# Designing an antibody against NrdH-redoxin

A tryptophan in a loop, just before two closely spaced cysteines, marks this site on NrdH-redoxin from Gammaproteobacteria. The binder is an antibody Fv. All structures and binding outcomes here are computer predictions, not measurements.

Target: MKKIIVLIAALAIYQQWDRIKAFVAPEPPVVASSGEVILYSTAWCGYCTKARNFMNEKGIAFREEDIEKSASARQAYEALGGRGVPLLNVKGTVISGYNPQAIAKAAR

Starting binder: VH: EVQLQQSGAELVKPGASVKLSCKASGYTFTDFEMHWVKQRPGRGLEWIGRIDMEYGDAKYNLKFKSKATLTVDKPSSTAYMQLSSLTSEDSAVYYCARDHDGGFYYFDYWGQGTTLTVSS VL: QAVVTQESALTTSPGETVTLTCRSSTGAGAGPFFVNWVQEKPRHLFTGLIGGTTNRVPGVPARFSGSLIGNKAALTITGAQTEDEAIYFCALPYKSETVFGGGTKLTVL

Structure prediction before any mutation:
Amino acid sequence: MKKIIVLIAALAIYQQWDRIKAFVAPEPPVVASSGEVILYSTAWCGYCTKARNFMNEKGIAFREEDIEKSASARQAYEALGGRGVPLLNVKGTVISGYNPQAIAKAAR
Amino acid sequence: EVQLQQSGAELVKPGASVKLSCKASGYTFTDFEMHWVKQRPGRGLEWIGRIDMEYGDAKYNLKFKSKATLTVDKPSSTAYMQLSSLTSEDSAVYYCARDHDGGFYYFDYWGQGTTLTVSS
Amino acid sequence: QAVVTQESALTTSPGETVTLTCRSSTGAGAGPFFVNWVQEKPRHLFTGLIGGTTNRVPGVPARFSGSLIGNKAALTITGAQTEDEAIYFCALPYKSETVFGGGTKLTVL
Repeated sequence: MKKIIVLIAALAIYQQWDRIKAFVAPEPPVVASSGEVILYSTAWCGYCTKARNFMNEKGIAFREEDIEKSASARQAYEALGGRGVPLLNVKGTVISGYNPQAIAKAAR
Repeated sequence: EVQLQQSGAELVKPGASVKLSCKASGYTFTDFEMHWVKQRPGRGLEWIGRIDMEYGDAKYNLKFKSKATLTVDKPSSTAYMQLSSLTSEDSAVYYCARDHDGGFYYFDYWGQGTTLTVSS
Repeated sequence: QAVVTQESALTTSPGETVTLTCRSSTGAGAGPFFVNWVQEKPRHLFTGLIGGTTNRVPGVPARFSGSLIGNKAALTITGAQTEDEAIYFCALPYKSETVFGGGTKLTVL
């Protein structure tokens, strides 16, 4: 009886884990999106060149991080769910691939 | 639908130059890069270079840097490759191939190939 | 300079699972995320299959999958069909260039 009750309680905790995590470790405050535009790139990436040229042409200031040369850039890229290049964080909006319409929209 | 239509077969003499074309349709030409690839029997595929269709910036395989010149004509949605100082080693089938968007570099669509024969 | 190595030939049968591999002489370091797989059928019919190592090009049959196995990229055909008889090339980036493997001739008997 006690062992069955413990198993049921453990399963209930497991099933509610997302709600428990949210209560115990509250989401960090998102006071404002970053004003920063970050381009995650590699040296060989042609679409990264297109994104860079587009942002320069539109006057969108950005910082570039090479994910093959910087371990911290690679970690940030992976934390954003990156699976290809370019990956952009445009003031908190994550854009996968070269999408000039999305970049311009997010940069406003 | 995406299509890459390449120019017809060429028969040329050693020492000449040739300009091959790749006309794109069915997509926004300037949003993608175009690649050029050489195929000879027993030699597999050799990447020649790529060109940015918006800005005309090209990158080359070092082996082909003095052989090939990549250009673009935006109004006609056409990419060009000029091959110079032709020798029998340039006899091959040449392809254009598009990168897929989204940063994955799929080579998703290929032209039908242009056969170049360099013969005296 | 990078050398990309593939099996020269493989033979399989309809319904079998076959795995083609792709290895760079420069190792698994910064490059393997972006391996592309291309199929060549007779009369110069080229079709992109996989990009970014694992991402199937839209319209490619689900029996084709891409993965990493150790320091090699792999193309797996689960339940090979006779129309899968082709030459398969991998390609990967190196120093702002793209390098093709030598190609694997797959025979389906």

H: and L: mark the binder's heavy and light chains, each numbered sequentially; unprefixed residues belong to the target. Each design modifies the incumbent, the best design so far, and is compared with it.

## Design 1

Problem: Briefly, what do H:Asp31Ile and H:Gly103Glu do to predicted binding?

Solution: Essentially nothing, so neither is kept. Originally, H:Asp31 in CDR-H1 grazes Tyr47, Lys50, Tyr98 and Pro100, while H:Gly103 in CDR-H3 forms a backbone hydrogen bond with Val85. The variant cannot be placed reliably, leaving the tie unexplained.

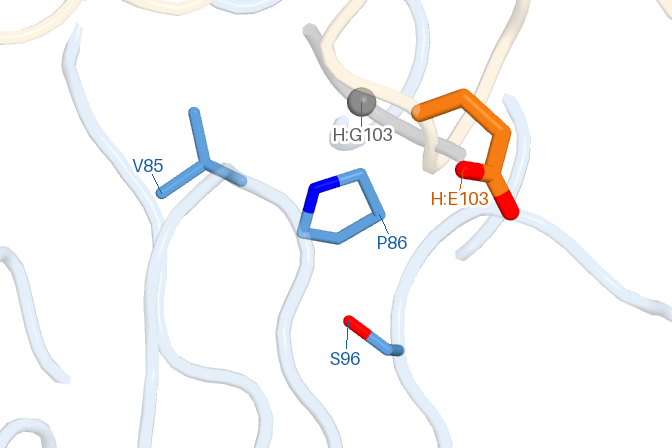
H:Gly103Glu, laid onto the earlier pose near Val85, Pro86 and Ser96, with the old side chain gray, the new orange and target residues blue. Each close-up shows one of several predicted models, with close polar atoms joined by dashes; the text follows the consensus of the predictions, so the two can differ.

## Design 2

Problem: Would H:Asp57Asn change predicted binding?

Solution: No, not appreciably, and the incumbent stays. This CDR-H2 residue loses its faint contact with Asn53. H:Tyr55 lets go of Asn53 and Glu57, but H:Glu54 gains a salt bridge to Lys50 and CDR-L1 adds packing. These shifts may cancel.

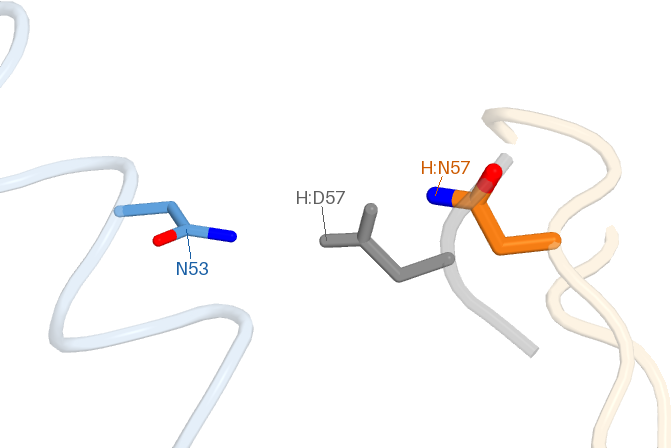
H:Asp57Asn beside Asn53.

## Design 3

Problem: Would you expect H:Gly102Arg with L:Phe33Arg to destabilise the complex?

Solution: No, it is likely stabilised, and both swaps are kept. In CDR-H3, glycine only brushes Ser96 and Gly97, whereas arginine lies against Tyr47 and pairs backbones with Tyr98. In CDR-L1, L:Arg33 replaces packing on Arg74 with a nearby like charge. The heavy-chain swap looks more helpful, but neither is tested alone.

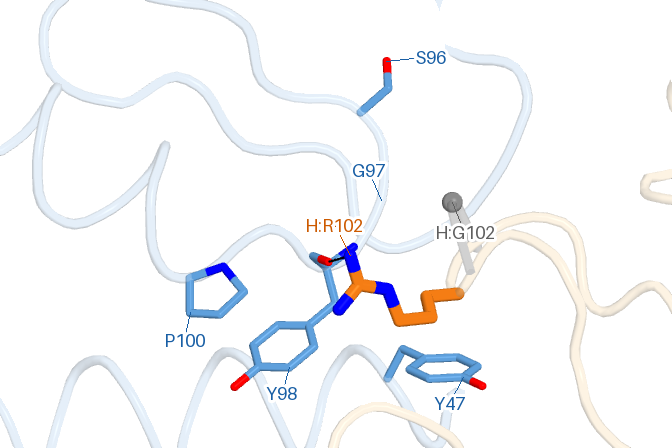
H:Gly102Arg among Tyr47, Ser96, Gly97 and Tyr98.

## Design 4

Problem: How does the variant with H:Glu33Arg and L:Pro93Leu fare?

Solution: Far worse in the prediction, so both are dropped. H:Glu33 in CDR-H1 rests on Gly46 and Tyr47, and L:Pro93 in CDR-L3 on Trp44. No dependable pose remains. Either larger side chain might crowd this loop.

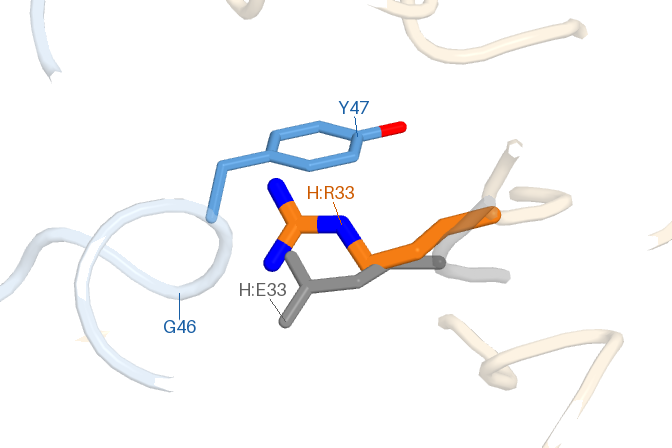
H:Glu33Arg near Gly46 and Tyr47.

## Design 5

Problem: Briefly, what does H:Asp52His do to predicted binding?

Solution: It impairs it severely and is discarded. H:Asp52 in CDR-H2 packs against Lys50 and forms a salt bridge with it. The variant's placement is uncertain, but bulkier, mostly neutral histidine probably cannot replace that charge pairing.

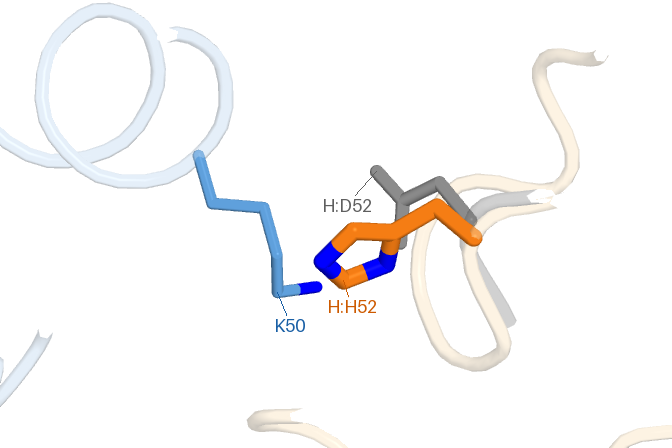
H:Asp52His, laid onto the earlier pose beside Lys50.

## Design 6

Problem: Would L:Asn55Phe leave the binder binding any differently?

Solution: No, predicted binding is much the same, and asparagine stays. Its hydrogen bond from CDR-L2 to Arg83 disappears, phenylalanine finds no lasting partner, and CDR-H3 sheds some packing. That bond appears dispensable.

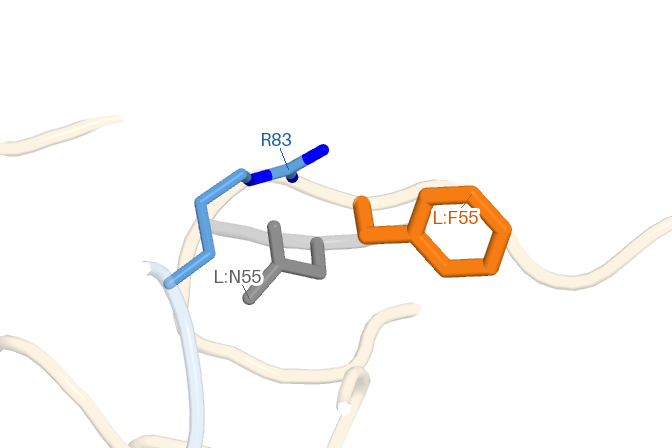
L:Asn55Phe near Arg83.

## Design 7

Problem: Would you expect H:Gly103Tyr to destabilise the complex?

Solution: No, it is likely stabilised, and this becomes the incumbent. Tyrosine retains glycine's backbone bond with Val85 and adds hydrogen bonds to the backbone of Arg83 and Gly84. It also packs along Arg83 through Pro86 and against Ser96 and Gly97. A broad ring with a polar tip seems to suit the surface glycine leaves uncovered.

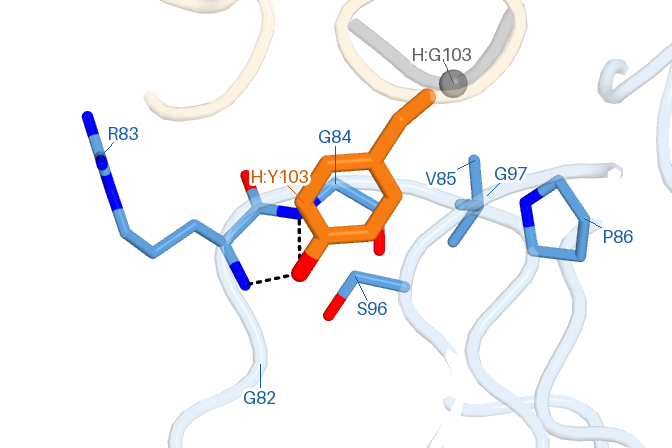
H:Gly103Tyr with Arg83, Gly84, Val85, Pro86, Ser96 and Gly97.

## Design 8

Problem: How does the L:Ser96Thr variant fare?

Solution: About equally in the prediction, so serine stays. This CDR-L3 residue goes from skimming Ala43 and Trp44 to packing on Ala43. One extra methyl group apparently adds too little to matter.

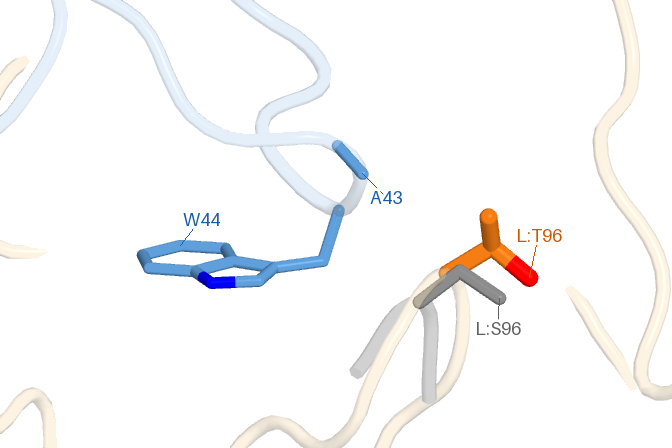
L:Ser96Thr beside Ala43 and Trp44.

## Design 9

Problem: Briefly, what does L:Phe34Asp do to predicted binding?

Solution: It impairs it sharply and is dropped. The CDR-L1 phenylalanine presses against Trp44, Gly84 and Val85; with aspartate, no trustworthy pose emerges. A small, charged group is probably a poor substitute on this nonpolar patch.

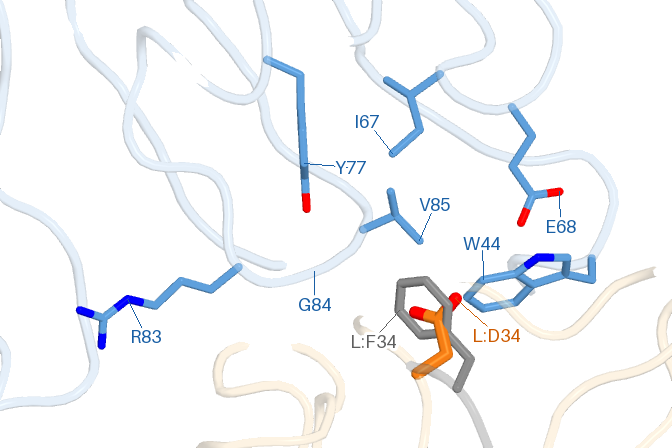
L:Phe34Asp near Trp44, Gly84 and Val85.

## Design 10

Problem: Would H:Glu33Leu leave the binder binding any differently?

Solution: Yes, it is predicted to bind much more strongly, and leucine is kept. Both residues pack on Gly46 and Tyr47 and share the backbone hydrogen bond to Tyr47, so contacts alone hardly explain the gain. Leucine may avoid the cost of burying a charge. Nearby, H:Tyr55 gains packing on Lys50 and Phe54, while H:Glu54 loses its salt bridge to Lys50 and H:Arg50 its bond to Trp44.

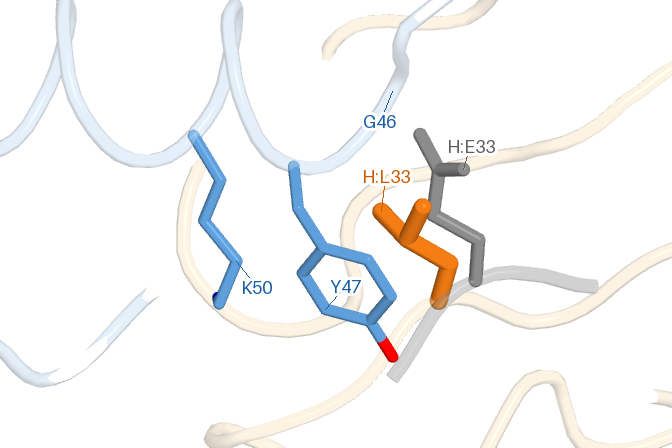
H:Glu33Leu with Gly46, Tyr47 and Lys50.

## Design 11

Problem: Would you expect H:Tyr55Asp with H:Tyr103Gly to destabilise the complex?

Solution: Yes, it is likely destabilised, so both tyrosines stay. H:Tyr55 in CDR-H2 lies along the helix at Lys50, Asn53, Phe54 and Glu57, hydrogen bonding to the last; aspartate just grazes Asn53. H:Gly103 retains only the Val85 backbone bond. Design 7 suggests that this reversal hurts, leaving the separate cost at H:55 unknown.

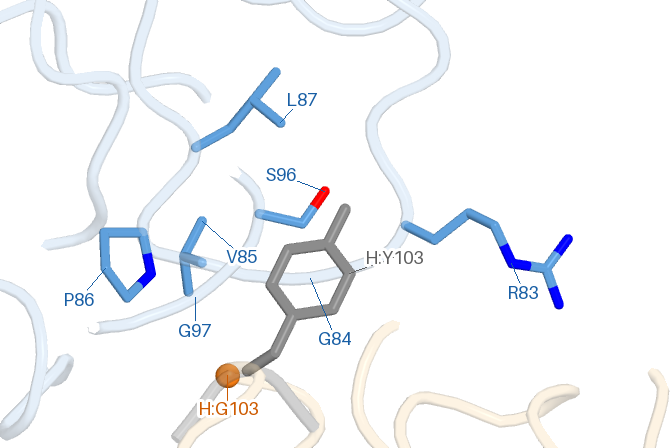
H:Tyr103Gly with Arg83, Gly84, Val85, Pro86, Ser96 and Gly97.

## Design 12

Problem: How does the variant with L:Ala30Leu and L:Thr98Trp fare?

Solution: Better in the prediction, and both swaps carry forward. In CDR-L1, leucine preserves alanine's packing and backbone bond with Glu68 and also reaches Ile67 and Arg74. In CDR-L3, threonine has no steady partner, whereas tryptophan packs against Trp44. Either added surface could help.

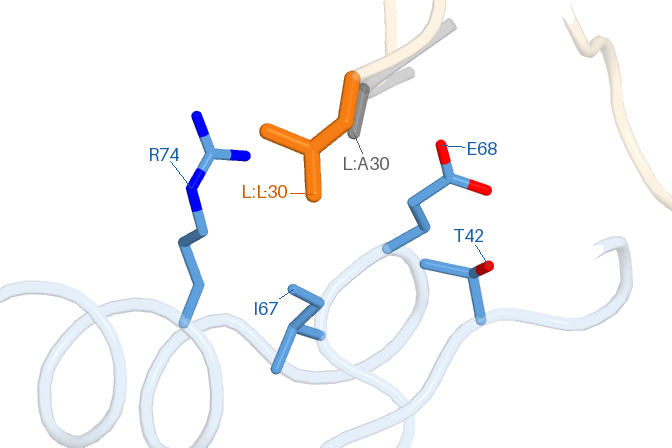
L:Ala30Leu among Ile67, Glu68 and Arg74.

## Design 13

Problem: Briefly, what do H:Arg102Tyr and L:Arg33Asp do to predicted binding?

Solution: They impair it, so both arginines stay. H:Tyr102 still packs on Tyr47 and Tyr98, adds Gly97 and keeps the backbone pairing, but lacks arginine's additional hydrogen bond to the Tyr98 backbone. L:Arg33, though near Arg74, has a salt bridge to Glu78 in the incumbent; aspartate makes no steady contact. L:Leu30 also loses packing. Any of these losses could contribute.

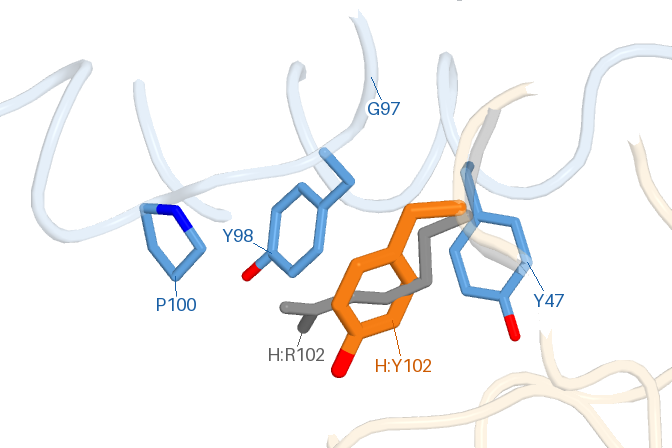
H:Arg102Tyr with Tyr47, Gly97 and Tyr98.

## Design 14

Problem: Would L:Leu30Asn change predicted binding?

Solution: No, essentially not, and leucine stays. Asparagine gives up packing on Ile67 and Arg74 but adds hydrogen bonds to Glu68 and Arg74. The backbone bond to Glu68 persists. Polar and nonpolar side chains seem equally acceptable here.

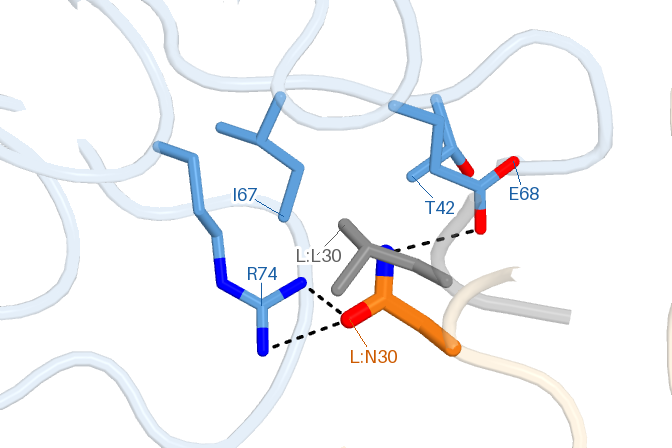
L:Leu30Asn among Ile67, Glu68 and Arg74.

## Design 15

Problem: Would you expect L:Leu30Ala to destabilise the complex?

Solution: No, stability likely stays the same, and the incumbent stands. Alanine loses Ile67 and Arg74 but retains its packing and backbone bond with Glu68. Since undoing this swap costs essentially nothing, L:Thr98Trp probably accounts for the gain in design 12.

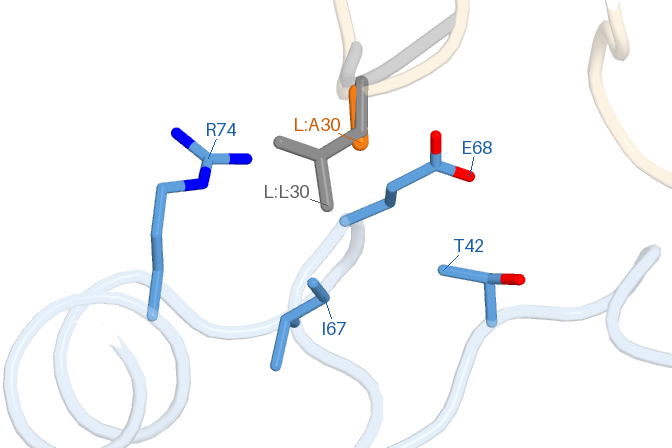
L:Leu30Ala among Ile67, Glu68 and Arg74.

## The resulting binder

Design 12 is best overall, with a confidently modelled interface and far better predicted binding than the start. It carries H:Glu33Leu, H:Gly102Arg, H:Gly103Tyr, L:Ala30Leu, L:Phe33Arg and L:Thr98Trp.

Final binder: VH: EVQLQQSGAELVKPGASVKLSCKASGYTFTDFLMHWVKQRPGRGLEWIGRIDMEYGDAKYNLKFKSKATLTVDKPSSTAYMQLSSLTSEDSAVYYCARDHDRYFYYFDYWGQGTTLTVSS VL: QAVVTQESALTTSPGETVTLTCRSSTGAGLGPRFVNWVQEKPRHLFTGLIGGTTNRVPGVPARFSGSLIGNKAALTITGAQTEDEAIYFCALPYKSEWVFGGGTKLTVL

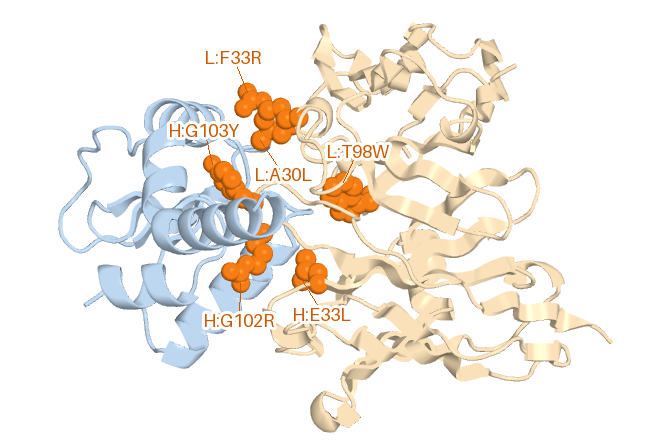
The whole final complex, with the target pale blue, the binder pale orange and side chains differing from the start as orange spheres.

## What this target wants

The predictions favor nonpolar cover for the stretch from Trp44 to Tyr47: leucine at H:33 against Gly46 and Tyr47, and aromatic rings at L:34 and probably L:98 against Trp44. H:Tyr105 and L:Pro93 also pack here, though neither is varied alone. They favor tyrosine at H:103, spanning Arg83 through Pro86, and aspartate at H:52, paired with Lys50.

Arginines at H:102 and L:33, facing Tyr98 and Glu78, are supported only as a pair. Evidence for H:Tyr55 on the helix is likewise indirect. H:57, L:30, L:55 and L:96 tolerate the swaps tried, with no predicted gain from extra contacts alone.

The predictions argue against aspartate at L:34, histidine at H:52, glycine at H:103 and, probably, charged side chains at H:33.